# Exploring a minibinder's interface with an orchid RNase H domain protein

The target was an RNase H type-1 domain-containing protein from the orchid genus Dendrobium, and the sequence used may represent just one domain. Its site consisted of a leucine-rich helix, the loop after it and the start of the chain.

Target sequence: MVKWIKPKPPYVKLNTDGSLGPNGAGAGGIIRNNNGIVLATFATPIYCRSAIQAEINALILGLQVCSNLGFNFIWIEVDAALLIQIISNAIPGNPENYYRIRKLKLSLTKFHYHISHIFREANSCADWLAKYGCDSTSYEDLNINNLHPLLLGMILLDNSGLPYIRYG

The starting design, an 80-residue minibinder with two helices: MKKKIRKRIRKANRIRQIQVLFALRIVLEMAYKYVMKAIKAKGDEERMKHLEFVESLLKIASKLLKELIKLVKEEKEAEQ

Computed backbone of the complex, before any changes:
């Protein structure tokens, strides 16, 4: 079973996801502290040609939000294992993504970070925000006092340690 | 002054009730999905795994329901 886990101090946890839908791509992310309190969310349409490009763009945007809010210790979770391999230099990535990957790696140098894989099922808040971004017309820095009730429900469940099953 | 604080408490309570209702809906929908997977399971090990997950989800649902009932009772008391 897998679940979303609260970060340990001094880290905040950044969950991001990119979505490539029939009508366009979206990026979404959520930043939470060690008590599971939401510090920021974002959702936006993005321009990209592949799922991995959507994931890279979503993480870059999430890092920009973290930088703007002054977070220096970040635990990053993404559901794209390929992205983690690229960041760890286990693989070079597709050449068409060279400048995106370079930008991402430069952005990471600003932080003390850990990065780990999270299964898509346990990344439900970020997944929802990315899909919401696909249908949006512009970047939204969603007001944490007026979040969609479905997202609020997902946040509550993450804080409660809702488990998910993964099968082969 | 006291009226303004009471209004804020009622609004926060109603927002929390909605949040809990959506969480409960999510959990119950997931439990239904995994009951269906248990029905379709081809082996005892797979079926048991699904049923154990359903049990975990129903425990979470029970806690959410208890919290919801508490919030409704607190709202009624604040109106008196």
């Amino acid at each position: 079973m897998v679940k979303w886990i609260k970060p340990k101090p001094p880290y905040v946890k950044l969950n991001t996801d990119g979505s490539l839908g029939p009508n366009g791509a979206g990026a979404g992310g959520i930043i939470r502290n060690n008590n599971g309190i939401v510090l920021a969310t974002f959702a936006t349409p993005i321009y990209c040609r592949s799922a991995i490009q959507a994931e890279i763009n979503a993480l870059i945007l999430g890092l920009q939000v973290c930088s703007n809010l002054g977070f220096n210790f970040i635990w990053i979770e993404v559901d794209a294992a390929l992205l983690i391999q690229i960041i760890s230099n286990a693989i070079p990535g597709n050449p068409e993504n060279y400048y995106r990957i370079r930008k991402l790696k430069l952005s990471l140098t600003k932080f003390h970070y850990h990065i780990s894989h999270i299964f898509r099922e346990a990344n439900s808040c970020a997944d929802w925000l990315a899909k919401y971004g696909c249908d949006s017309t512009s970047y939204e820095d969603l007001n944490i006092n007026n979040l969609h009730p479905l997202l609020l429900g997902m946040i509550l469940l993450d804080n409660s340690g809702l488990p998910y099953i993964r099968y082969g | 002054m006291k009226k303004k604080i009471r209004k804020r408490i009622r609004k926060a309570n109603r927002i929390r009730q909605i949040q809990v209702l959506f969480a409960l809906r999510i959990v119950l929908e997931m439990a239904y999905k995994y009951v269906m997977k248990a029905i379709k399971a081809k082996g005892d090990e797979e079926r048991m795994k699904h049923l154990e997950f359903v049990e975990s989800l129903l425990k979470i649902a029970s806690k959410l329901l208890k919290e919801l009932i508490k919030l409704v009772k607190e709202e009624k008391e604040a109106e008196q």

All structures and changes in binding described here were predicted, not measured.

At the start, binder residues I18, Q19, F22, A23, I26 and V27 lay along the target helix, between P149 and L157. Binder M30, Y34, H50, F53 and I60 met the target loop from L162 to Y167. Each mutant was made from the best design so far, called the reference, and compared with it. All substitutions were in the binder.

## 1. L57I

L57, on the binder's second helix, only grazed target L162. With isoleucine there, predicted affinity was lower. The mutant could not be placed reliably on the target, so the reason was unclear.

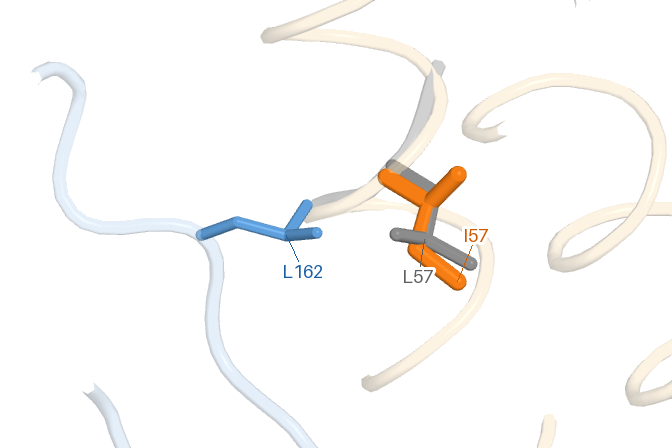
L57I overlaid on the reference pose near target L162, with the old side chain in gray, the new one in orange and the target in blue. Only one of the repeated predictions is pictured each time, with dashes for its possible hydrogen bonds; only those that persist from model to model count as bonds in the text.

## 2. K33L

K33, on the binder's first helix, had no consistent contact with the target. The leucine mutant was predicted to bind more weakly, and no dependable model of the complex emerged to explain why.

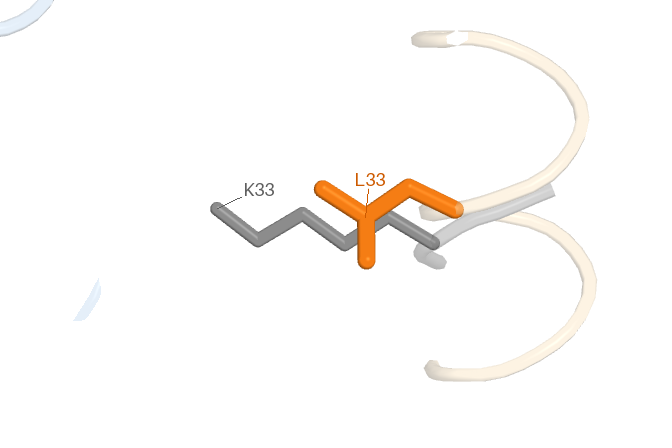
K33L, with no target residue close enough to be drawn.

## 3. Q19F

Binder Q19 hydrogen-bonded to the backbone of target L152 and rested against L152 and L156. Phenylalanine lowered the predicted affinity and left the binding mode uncertain. Its ring cannot make that hydrogen bond and may have been too bulky so close to the target helix.

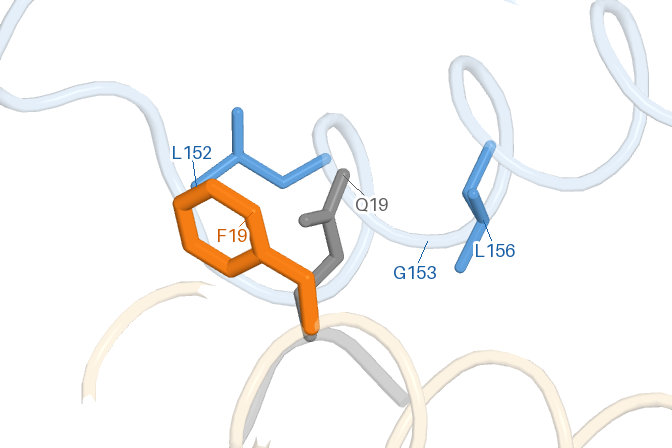
Q19F beside target L152, G153 and L156.

## 4. Q19M + K49E

This pair replaced Q19, the partner of target L152 and L156, and reversed the charge of K49, which brushed target I165 and Y167. Binding was predicted to be weaker. With no trustworthy structure and two simultaneous changes, neither could be singled out.

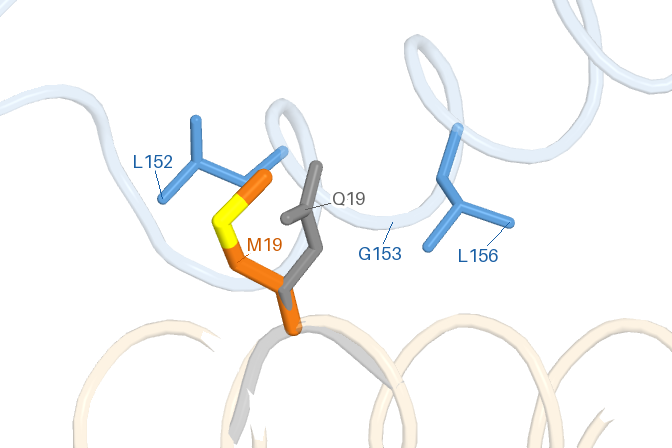
Q19M overlaid on the reference pose, with target L152, G153 and L156.

## 5. F22W + I26F

Two hydrophobic side chains grew larger: F22, which lay against target P149 and L150, and I26, which met target L150, G153 and L157. Predicted affinity fell. The larger rings may have crowded the target helix, although the modelled complex was too uncertain to show this.

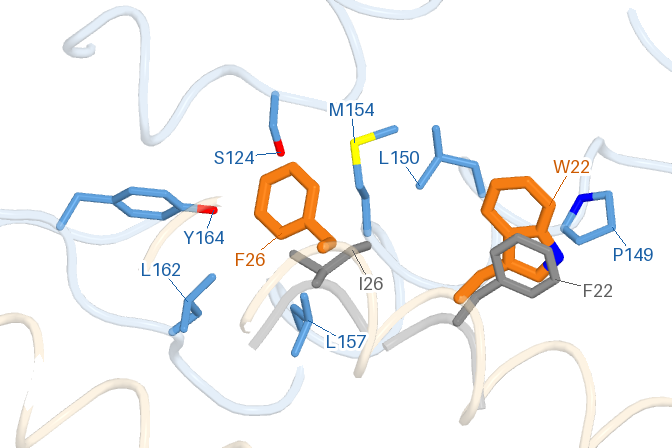
F22W and I26F with nearby target residues, including P149, L150, M154 and L157.

## 6. R16I + A23S

Binder R16 skimmed target L156, while A23 sat against target G153 and L157. The mutant was predicted to bind more weakly and had no well-defined placement. Serine's hydroxyl may have been a poor match for that nonpolar patch, but R16I could also have contributed.

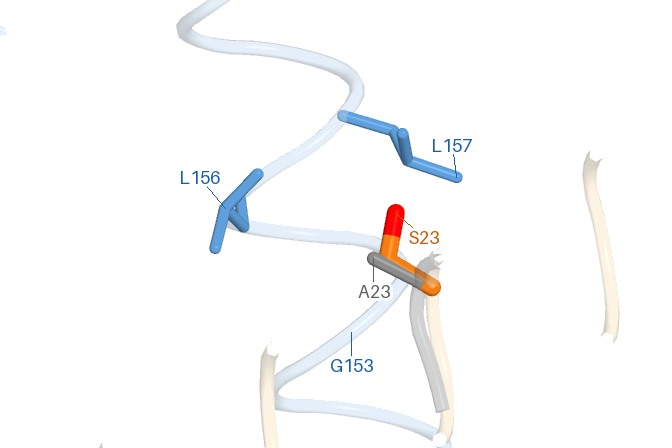
A23S overlaid on the reference pose, facing target G153, L156 and L157.

## 7. A23I + I60T

A23, opposite target G153 and L157, became larger, and I60, which touched target L162, became smaller and more polar. Predicted affinity was lower, with no reliable view of the new contacts. Crowding at position 23 and lost hydrophobic contact at position 60 were both plausible causes.

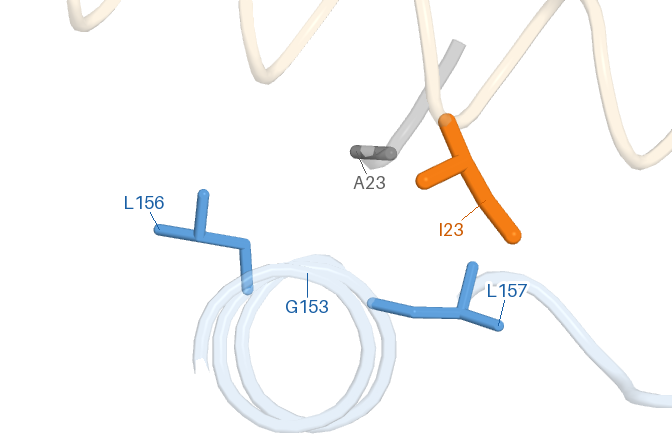
A23I opposite target G153, L156 and L157.

## 8. Q19M + V20L + I26L + Y34V

These substitutions ran along the first helix. Q19 had contacted target L152 and L156, and V20 had just reached L156. I26 had covered target L150, G153 and L157, and Y34 had leaned on target I165. The combination weakened predicted binding, and its uncertain structure offered no explanation. The starting design remained the reference.

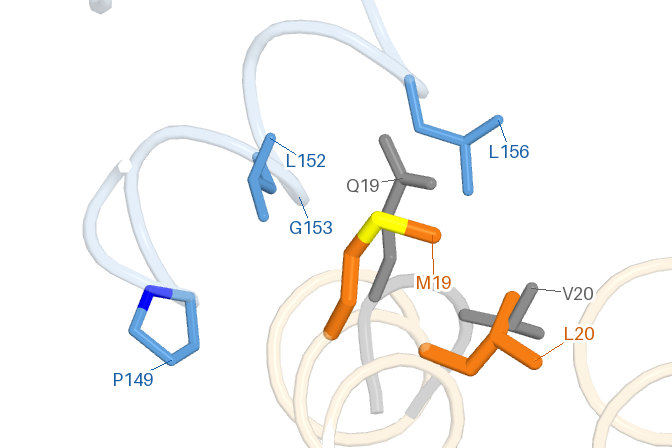
Q19M and V20L near target P149, L152, G153 and L156.

## 9. E46R

E46, on the binder's second helix, had no lasting partner on the target. With arginine, predicted affinity was higher, and this mutant became the reference.

R46 made only glancing contact with target Y167, which hardly explained the gain. Replacing a negative charge with a positive one may have improved the electrostatics at the edge of the site or within the binder.

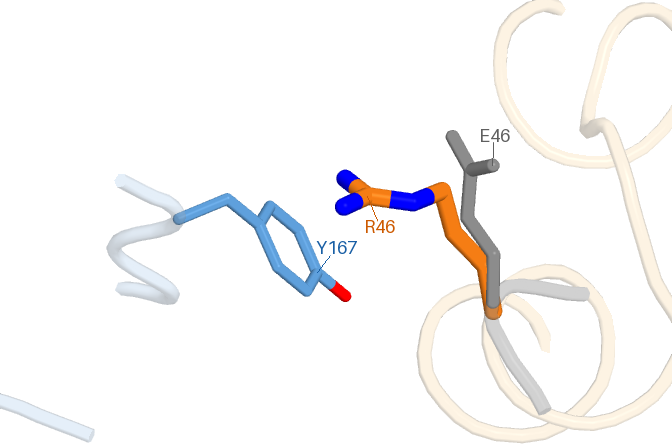
E46R beside target Y167.

## 10. Q19M + E67M

Methionine replaced both Q19, with its hydrogen bond to target L152, and E67, which had no regular target contact. Predicted affinity was far lower, and the binder's position could not be established. Q19M had again come with another substitution, so its own effect remained unknown.

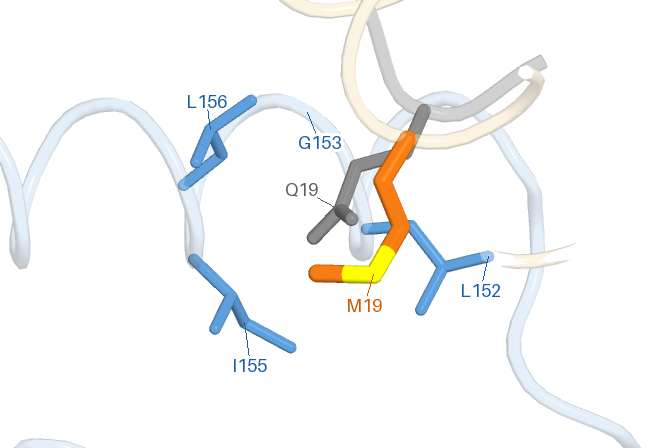
Q19M with target L152, G153, I155 and L156.

## 11. Y34V + F53G

Two aromatic rings were removed. Y34 had touched target I165, and in the starting design F53 had spanned target M1, P163, Y164 and I165. The mutant was predicted to bind much more weakly, without a credible bound structure. Losing both rings probably left the target loop poorly covered, and the flexible glycine may also have loosened the second helix.

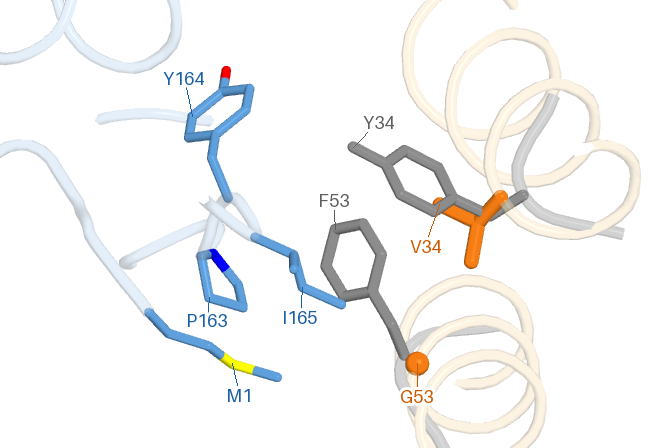
Y34V and F53G overlaid on the reference pose, with target M1, P163, Y164 and I165.

## 12. F22Y + A41T + L57I

F22 rested on target P149 and L150, A41 sat in the binder's loop without a stable target contact, and L57 grazed target L162. Predicted affinity rose, and all three substitutions joined E46R in the reference.

Y22 kept the contacts of the old ring, and T41 remained off the interface. I57 settled against target P163, while binder I60 regained the contact with target L162 that it had made at the start. Closer packing along the target loop may have helped. However, L57I alone had lowered predicted affinity in mutant 1, so any benefit from it apparently depended on the surrounding sequence.

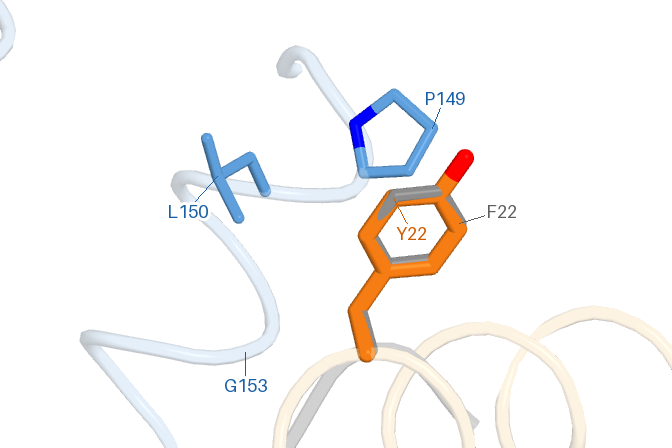
F22Y next to target P149, L150 and G153.

## 13. Q19M + M30Q + K33L + S56E

Q19 held its hydrogen bond to target L152 and touched L156, while M30 lay against target Y164. K33 had no consistent partner, and S56 lightly touched target M1 and P163. This mutant was predicted to bind more tightly, and all four substitutions were carried forward.

M19 gave up the hydrogen bond but stayed against target L152. Q30 kept the contact with target Y164 and hydrogen-bonded to the backbone of I165, which binder L33 now touched too. E56 formed a salt bridge with target K3 and rested on P163. The unchanged binder Y34 gained hydrogen bonds to the backbone of target P163 and Y164, along with packing against Y164. In exchange, binder I26 lost target L150 and M154, and binder F53 lost target Y164.

Loops often leave backbone groups free for hydrogen bonding, and satisfying them probably helped outweigh the losses. No single substitution could take the credit, particularly as K33L alone had lowered predicted affinity in mutant 2.

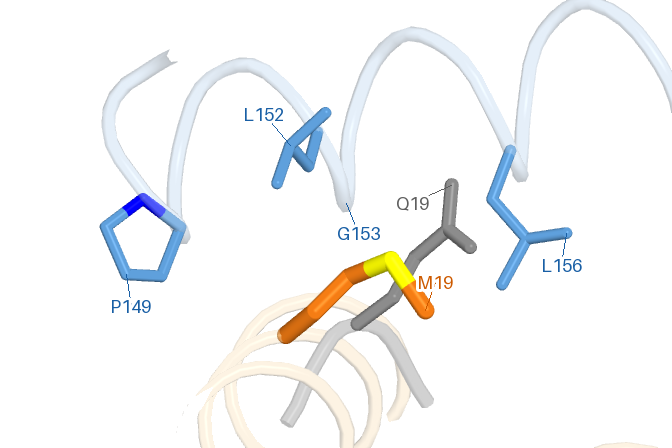
Q19M alongside target P149, L152, G153 and L156.

## 14. V27A + E75D + A78I

V27 pressed against target L157, whereas E75 and A78, near the end of the second helix, had no persistent target contacts. Predicted affinity was lower, so the reference stayed.

A27 only skimmed target L157 and L162, and D75 and I78 remained off the interface. Binder M19 and A23 picked up target L156, and I26 regained target L150. At the target loop, however, binder Q30 lost its hydrogen bond to I165, L33 lost its contact with I165, and Y34 lost its hydrogen bond to Y164. Trading loop contacts for helix contacts appeared unfavorable, though which substitution caused the shift was unclear.

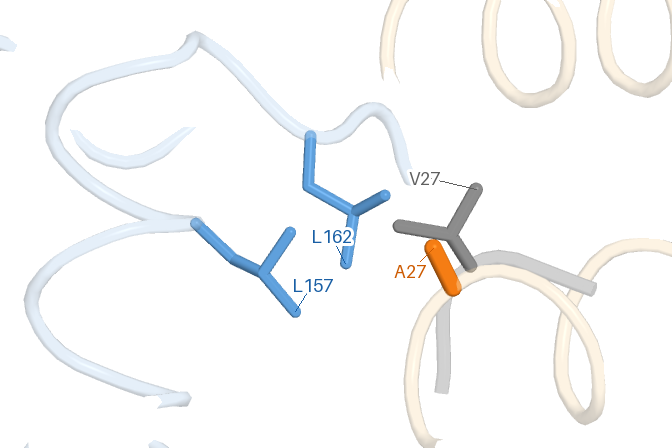
V27A near target L157 and L162.

## 15. A23S + R25E + L33P + F53P

A23 sat against target G153 and L157, and R25 brushed target L150. L33 and F53 touched target I165 and M1, respectively. Predicted affinity dropped steeply, and no reliable complex was obtained. Proline cannot donate a backbone hydrogen bond, so placing one in each helix probably disrupted the binder's fold.

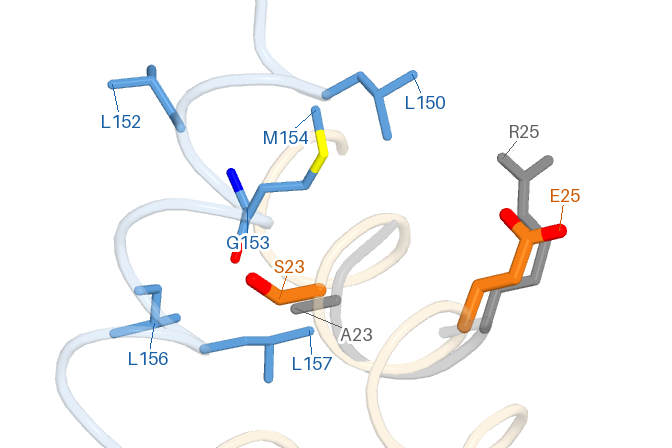
A23S and R25E overlaid on the reference pose, with target residues including L150, G153 and L157.

## 16. V27A + F53A

Alanine replaced V27, which contacted target L157, and F53, which rested on target M1. The mutant was predicted to bind more tightly and became the reference.

A27 made only faint contact with target L157 and L162, as did A53 with target M1 and P163, so the new contacts did not explain the gain. Smaller side chains may have let their neighbors fit the target better. Context seemed to matter, since V27A had been part of mutant 14 and the F53 ring had also been removed in mutant 11. Unlike mutant 11, this one kept Y34 and used helix-favoring alanine rather than glycine.

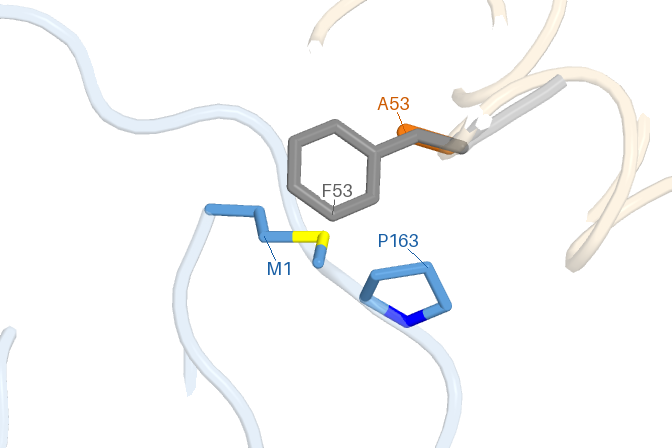
F53A near target M1 and P163.

## 17. R25L

In this reference, binder R25 had no sustained contact with the target. Leucine left the predicted affinity about the same and was not kept. L25 found no steady partner either, which suggested that the position contributed little to the interface.

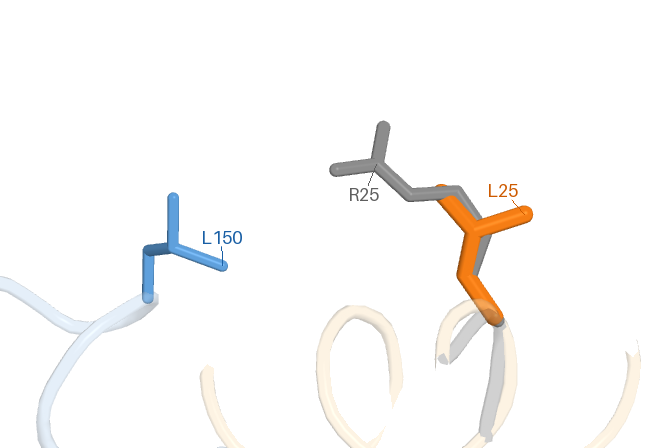
R25L with target L150.

## 18. I26A + A27N + Q30Y + L64Y

I26 lay against target L157, and A27 just reached target L157 and L162. Q30 touched target Y164 and hydrogen-bonded to I165, while L64 contacted target L156. Binding was predicted to be far weaker, and the mutant's placement was uncertain. Lost hydrophobic contact, loss of the glutamine's hydrogen bond and crowding by the tyrosines could all have contributed.

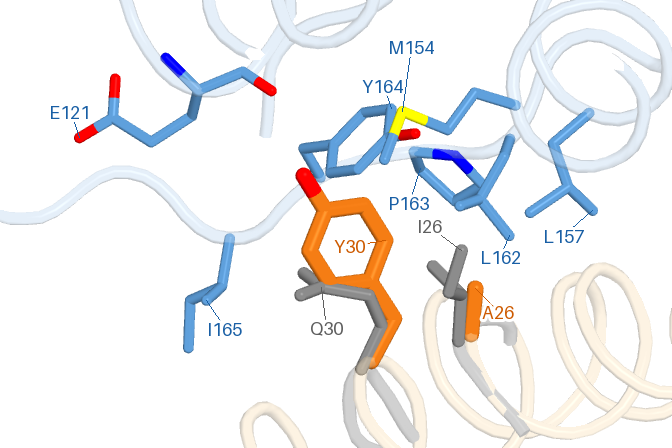
Q30Y and I26A overlaid on the reference pose, with target residues including L157, L162, Y164 and I165.

## The resulting design

Mutant 16 was the best overall, with a predicted affinity far higher than that of the starting design. It carried Q19M + F22Y + V27A + M30Q + K33L + A41T + E46R + F53A + S56E + L57I.

Final sequence: MKKKIRKRIRKANRIRQIMVLYALRIALEQAYLYVMKAIKTKGDERRMKHLEAVEEILKIASKLLKELIKLVKEEKEAEQ

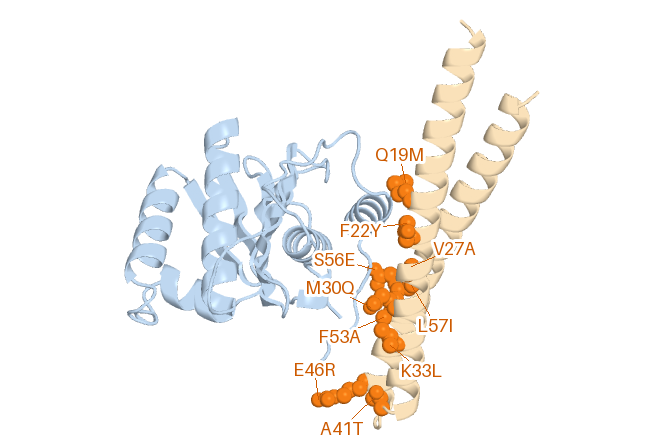
The final complex, with the target in pale blue, the binder in pale orange and side chains that differ from the start as orange spheres.

## What this target wants from a binder

Along the target helix, the predictions favored a largely hydrophobic surface. In the confidently modelled final interface, binder I18 and Y22 covered the end at target P149 and L150, M19 met L152, I26 met L157, and L64 met L156. The small binder A23 fitted against target G153, where the lack of a side chain allows a close approach.

Along the target loop, they favored polar anchors among hydrophobic neighbors. Binder Q30 hydrogen-bonded to the backbone of target I165, Y34 did so with P163, Y164 and I165, and the acidic E56 paired with target K3. Around them, binder L33 and K37 lay against target I165, and I57 and I60 against target L162. Arginine was preferred to glutamate at binder position 46, and alanines at 27 and 53 were favored as a pair.

Predicted affinity was lower in mutants with larger rings at binder positions 19, 22 or 26, a bigger or polar residue at 23, valine in place of Y34, or proline or glycine within a helix. Most of these changes came in combinations, so they are cautions rather than firm rules. Q19M, V27A, K33L and L57I each appeared in both rejected and retained mutants, suggesting that the predictions favored side chains that worked together to cover the target helix while holding the backbone of its loop.